# Fitting a minibinder to a tail fiber protein

The target is a tail fiber protein, and its partner here is a helical minibinder of 87 residues. The binding site spans several target strands and their neighboring loops, where hydrophobic side chains lie among charged groups and exposed backbone.

Target sequence: MKLTTEQKVQLRETLKAVLSNGESQVVFEKADGTIRSMRCTRDRDILPSDFELVKESQVKRKEAVDMLPVYDTESEGWRAFSFDKLISVNGVKAEHLVQLITQ

Starting binder sequence: SDFDELEEALEIINDTLKKKGISAHAIGMVIEQVIEFSAAGKLDVRKSKIKEDPEKFAEYVAKKLKKAKTNEEKKKIIEDAIKEASQ

Computed backbone of the complex, before any changes:
Amino acid sequence: MKLTTEQKVQLRETLKAVLSNGESQVVFEKADGTIRSMRCTRDRDILPSDFELVKESQVKRKEAVDMLPVYDTESEGWRAFSFDKLISVNGVKAEHLVQLITQ
Amino acid sequence: SDFDELEEALEIINDTLKKKGISAHAIGMVIEQVIEFSAAGKLDVRKSKIKEDPEKFAEYVAKKLKKAKTNEEKKKIIEDAIKEASQ
């Protein structure tokens, strides 16, 4: 789906908040076109050890970040997904989530 | 899509750093900084050594991270490595 710069910023903050509350099920399309469904988290209580993974860069961005790194708890590793390839989070379709945050 | 190639490179970087014994914390720092540099226009992933050979990039970073004592040192190492990879 196509997102405006503002929608990318809002979605990124929403996803960081949702994923910081325990584990979530995220479904997205990988670069190779396959569908990945993973249990993942950004919750500091679940992460092996953590610092500010969500620490905002103070560098002025040329474009909005539309990718989010998450810790896949099943594979025990970091993965990243692009917002334009996001399908669902905890059973909520990505298009619906965007509608809720942009009203 | 620029992020398709970044997604694949980041997975290889994670797996390589994990095999080298780099903590999940430090791996997350690397991944976040690569994404931030790409978004800032400071890294063109398609023309970078990160795309060309992400495993070699990760091995280089791992070697330097093992000598770091503080997060500030790790952040500097990571930033410098990304700048070198973008040349």

The binder's first helix runs past target M67, A31 and R79, while its second lies across target P69 and W78. Every structure and every verdict on binding here comes from computation rather than experiment. Each candidate carries one substitution and is compared with the incumbent, the best design so far.

## Helix 1 and the edges of the site

Binder N14, in helix 1, rests against target G77 and W78 and hydrogen bonds to the W78 backbone. Would the N14F candidate bind more weakly than the incumbent, or more strongly? More weakly, the prediction says. Phenylalanine contacts target F51 and W78, but the hydrogen bond is gone and the binder shifts, losing its bond from K18 to target S75 too. A large ring probably cannot fit here without displacing its neighbors.

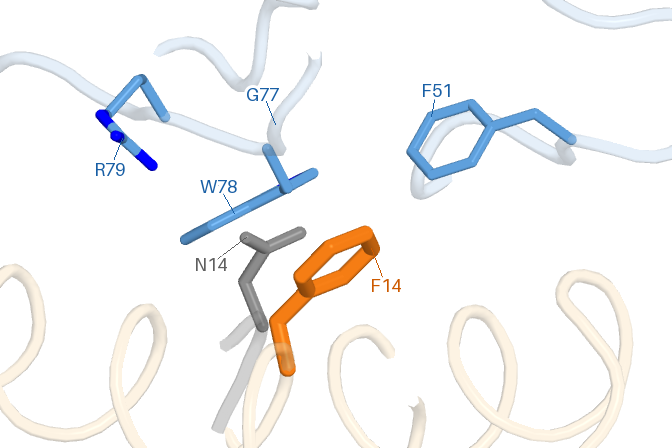
N14F, with the old side chain in gray, the new one in orange, and target F51, G77, W78 and R79 in blue. Dashes in these pictures mark polar contacts in a single prediction; the text counts only contacts that most of the models share.

Earlier in the helix, binder E7 lies against target K30 and A31 and hydrogen bonds to the A31 backbone. Does E7Y compromise recognition of the target? Yes, predicted recognition is severely compromised. No reliable bound arrangement emerges, so the tyrosine's contacts are unknown. Its bulk may be incompatible with the close polar fit against this loop.

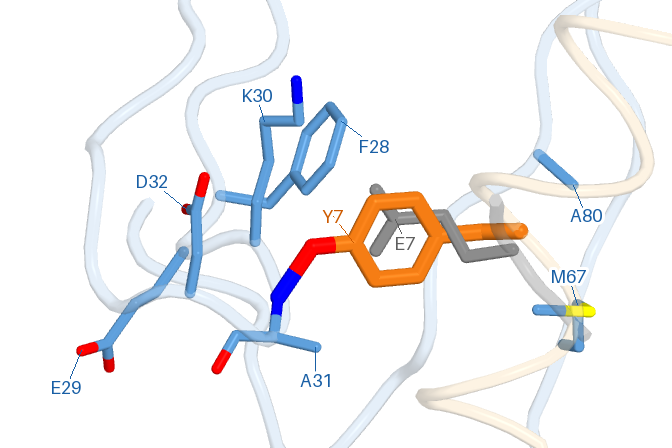
E7Y beside target F28, E29, K30, A31 and D32.

Binder K18, also in helix 1, hydrogen bonds to the backbone of target S75 and E76. Would K18R make the binder better? Probably not; the modelled result is worse. Arginine keeps the S75 bond but exchanges the E76 backbone bond for packing and a salt bridge. Lysine's compact tip may suit these backbone groups better, and an exposed salt bridge often repays little because water competes for both charges.

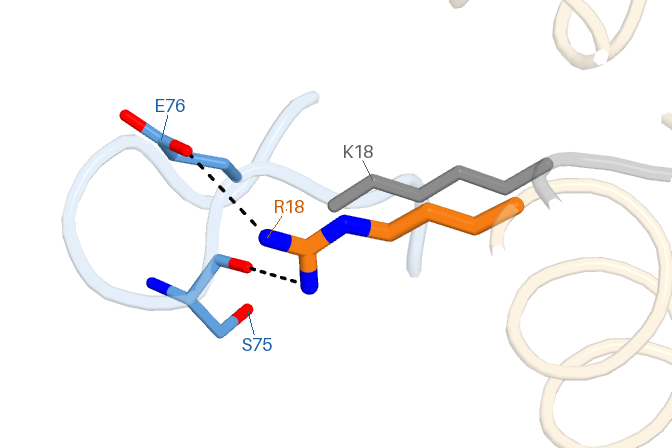
K18R with target S75 and E76.

In helix 2, binder A40 only grazes target V59 and K62. Does A40S disrupt association with the target? No, predicted association is essentially unaffected. Serine brushes the same residues, and its hydroxyl apparently finds no useful partner. Alanine stays.

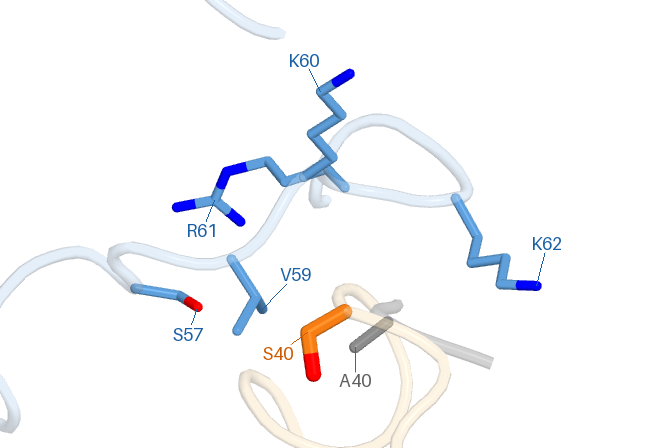
A40S near target S57, V59, K60, R61 and K62.

Back in helix 1, binder N14 still touches target G77 and bonds to the W78 backbone. Would N14S weaken binding or strengthen it? Probably neither; the predictions are roughly equal. Serine gives up the G77 contact but preserves both the packing and the hydrogen bond with W78. A small polar side chain seems sufficient, though the incumbent keeps asparagine.

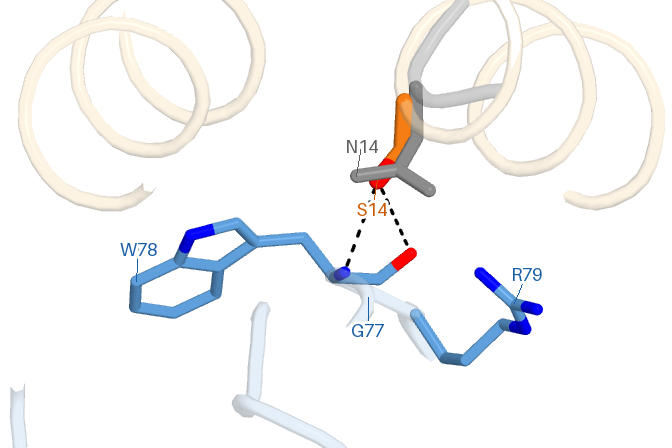
N14S alongside target G77, W78 and R79.

## The hydrophobic surface around target M67, P69 and W78

Binder L6 leans from helix 1 onto target M67. Does L6V compromise recognition? Yes, recognition is predicted to suffer. Valine still touches M67, so a missing partner is not the explanation. Being shorter, it may cover the methionine less well, and its branching next to the backbone is less favorable in a helix.

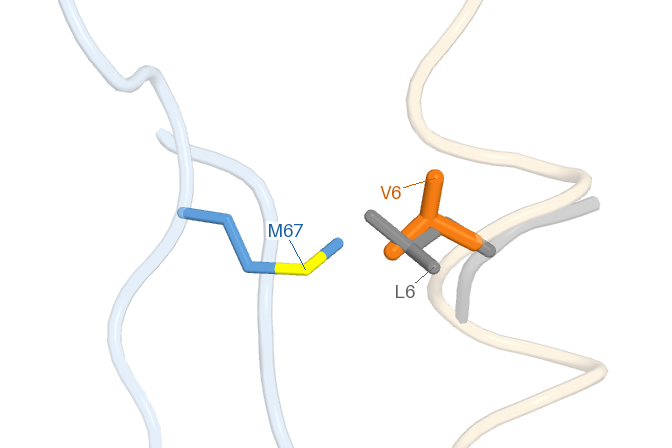
L6V next to target M67.

Binder I31, in helix 2, sits against target P69 and W78. Would I31F improve the binder? Probably, yes: it is computed to do better. Phenylalanine keeps both partners and reaches target R79 and A80, while binder E32 gains contact with target P69. The broader ring plausibly covers the strands more fully, outweighing a lost salt bridge between binder D15 and target R79. This candidate becomes the incumbent.

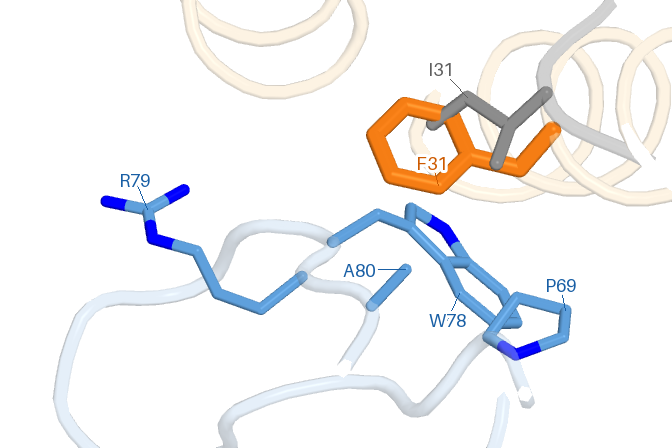
I31F with target P69, W78, R79 and A80.

In this incumbent, binder N14 retains its contacts with target G77 and W78, including the bond to the backbone. Does N14Q disrupt association? Yes, in the prediction it does. Glutamine makes the same contacts, but binder K18 loses its bond to target S75, as it did with N14F. Alongside the serine result, this suggests that position 14 needs a short side chain, since longer ones disturb the neighboring hydrogen bond.

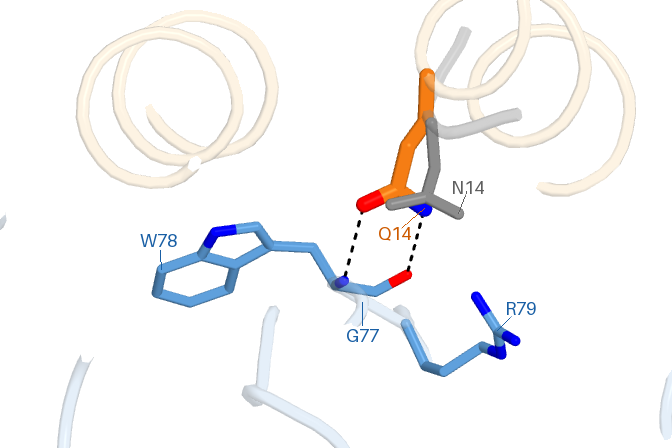
N14Q beside target G77, W78 and R79.

Near the start of helix 1, binder F3 presses against target D66 and M67. Would the F3A candidate bind less tightly than the incumbent, or more? More tightly, according to the prediction. Alanine still touches M67, and its backbone hydrogen bonds to that of target A64. Removing the rigid ring may let this end of the helix settle more comfortably against the loop. F3A is carried forward with I31F.

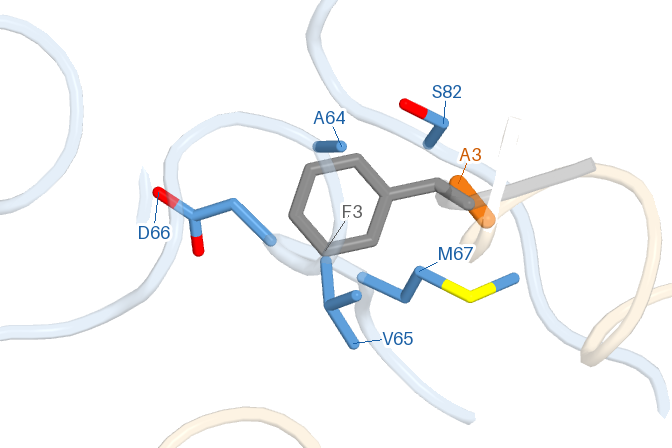
F3A among target A64, V65, D66, M67 and S82.

Binder I35, a turn along helix 2 from F31, contacts target M67 and P69. Does I35V compromise recognition? No, computed recognition is about the same. Valine reaches both residues, so isoleucine's extra carbon appears dispensable. With no clear gain, I35 remains.

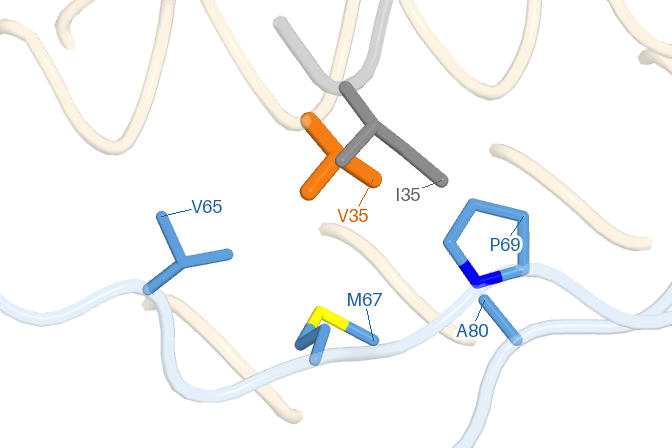
I35V with target V65, M67, P69 and A80.

## The charged rim and the binder's surface

In helix 2, binder E32 now forms a salt bridge with target R42 and touches V54 and P69, although it lies near the like charge of target E56. Would E32W make the binder better? Probably not; its prediction looks worse. Tryptophan contacts target R12, V54 and P69, but the salt bridge disappears, as does a hydrogen bond from binder H25 to the target F51 backbone. The added nonpolar surface seems not to repay those losses.

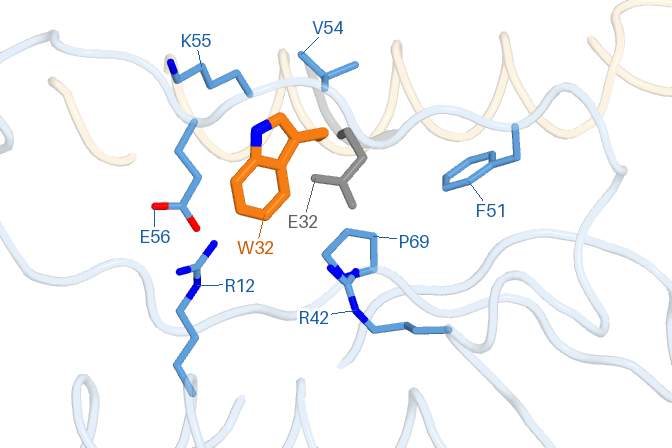
E32W among target R12, R42, F51, V54, E56 and P69.

Binder E8, in helix 1, touches only target A31. Does reversing its charge with E8R disrupt association? No, modelled association hardly changes. Arginine makes the same contact, suggesting that charge matters little at this spot. The incumbent keeps E8.

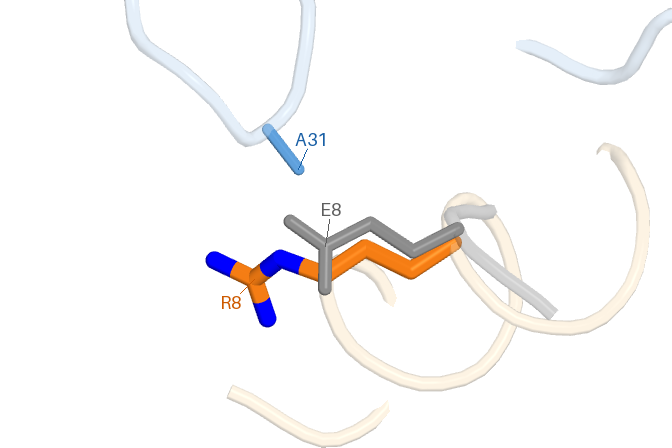
E8R next to target A31.

Binder S38, in helix 2, is scarcely within reach of target K62 and V65. Would S38R make binding weaker or stronger? Stronger is the prediction. Arginine forms a salt bridge with target D66, its length probably spanning a gap that serine cannot. Elsewhere, binder E32 no longer sits close to target E56, which may also help, while binder H25 loses its bond to the target F51 backbone. The incumbent is now F3A+I31F+S38R.

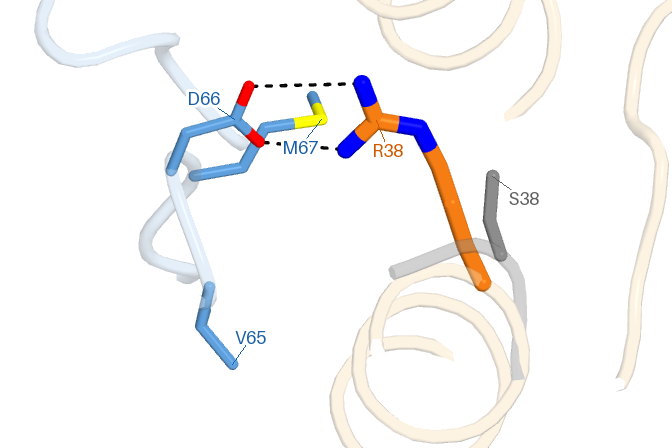
S38R alongside target V65, D66 and M67.

Binder D80 lies in helix 4 and has no lasting contact with the target. Does D80E compromise recognition? No, recognition is predicted to be unaffected. Glutamate also stays clear of the target, and keeping the same charge away from the interface presumably changes little. The substitution is not retained.

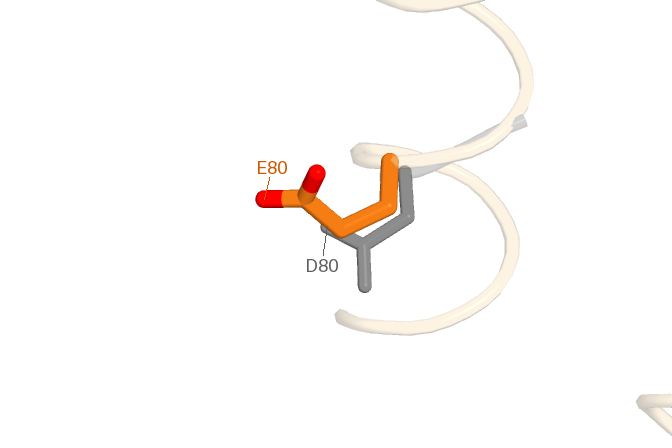
D80E, with no target residue close enough to be drawn.

## The loops flanking the strands

Binder A3 touches only target M67 in the current incumbent. Would A3I make the binder better? Probably not; it looks unchanged in the prediction. Isoleucine adds contacts with target D66 and S82 without a clear benefit, so alanine stays. Because both residues serve, phenylalanine's drawback may be its large, rigid ring, with moderate bulk still acceptable.

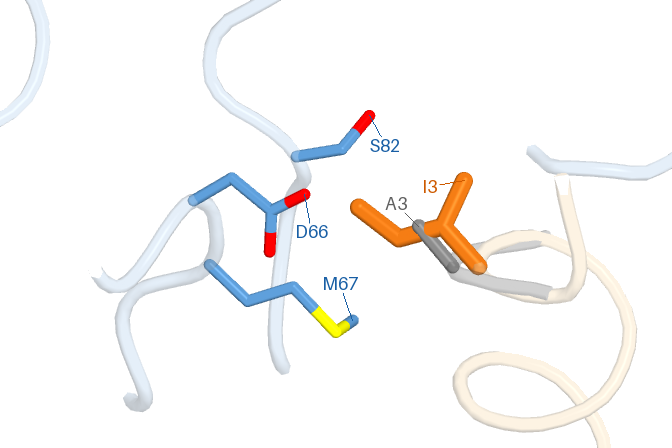
A3I with target D66, M67 and S82.

Binder G28, in helix 2, makes only glancing contact with target F51 and W78. Does G28F disrupt association? No, association is computed to be about the same. The ring lies against target F51, P69 and W78, and binder H25 gains contact with target V54. However, binder E7 loses its packing against target K30 and A31 and its salt bridge with K85. Gains on one helix may cancel losses on the other, and glycine is kept.

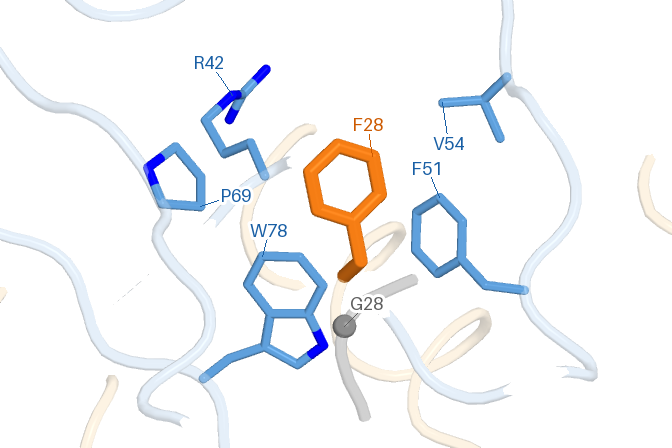
G28F among target R42, F51, V54, P69 and W78.

Binder K75, in helix 4, has no consistent partner on the target. Would the K75D candidate bind more weakly or more strongly? Probably neither; predicted binding is roughly equal. Aspartate forms a salt bridge with target R61. Binder A39 moves from target V65 to K62 and A64, binder A40 meets K62, and binder A3 loses target M67. This looks like an exchange of contacts with no net gain, and K75 stays.

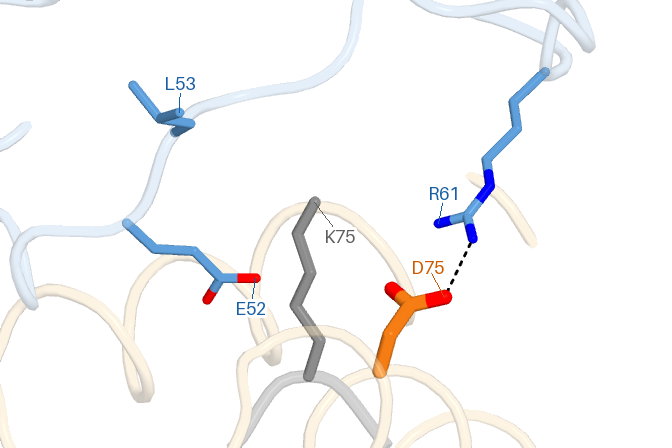
K75D near target E52, L53 and R61.

Binder E7, in helix 1, contacts target K30 and A31, bonds to the A31 backbone and now pairs with target K85. Does E7Q compromise recognition? No, predicted recognition holds about steady. Glutamine keeps only the hydrogen bond, while binder E11 gains a salt bridge with target R36. Set beside E7Y, this suggests that a slender side chain able to bond to the loop matters more than its charge. The incumbent is unchanged.

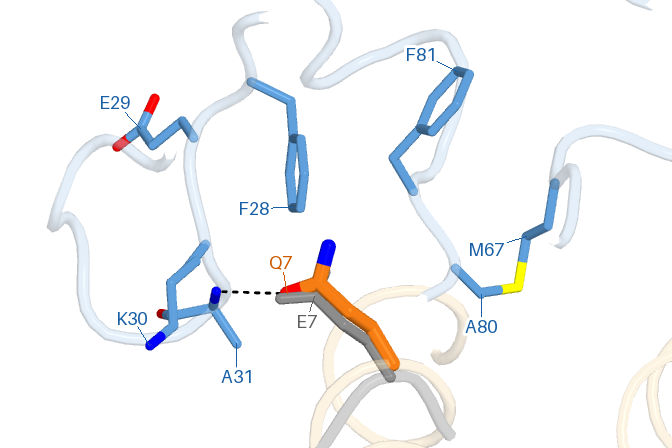
E7Q beside target F28, E29, K30, A31 and M67.

## The whole interface

The best design is F3A+I31F+S38R. It ranks far above the starting binder, and its interface is predicted with confidence.

Its sequence: SDADELEEALEIINDTLKKKGISAHAIGMVFEQVIEFRAAGKLDVRKSKIKEDPEKFAEYVAKKLKKAKTNEEKKKIIEDAIKEASQ

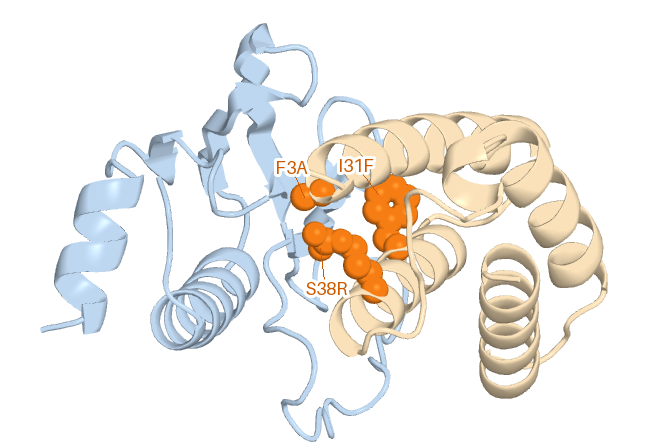
The whole complex, with the target in pale blue, the binder in pale orange, and the side chains changed by F3A+I31F+S38R as orange spheres.

The predictions favor a binder that covers target M67, P69 and W78 with hydrophobic side chains. On the binder, that means phenylalanine at 31, leucine in preference to valine at 6, and either isoleucine or valine at 35. Position 3 does well with alanine or isoleucine.

Around that center, they favor polar side chains of suitable length. Binder position 7 takes glutamate or glutamine to reach the target A31 backbone, position 14 takes asparagine or serine for the target W78 backbone, and lysine at 18 serves the backbone of target S75 and E76. At the rim, binder E32 and R38 complement the charges of target R42 and D66. The substitutions tried at binder positions 8, 28, 40, 75 and 80 make little predicted difference.

The choices to avoid, by these predictions, are phenylalanine at binder position 3, longer side chains at 14 and 18, and aromatic rings in place of the polar contacts at 14, 32 and especially 7.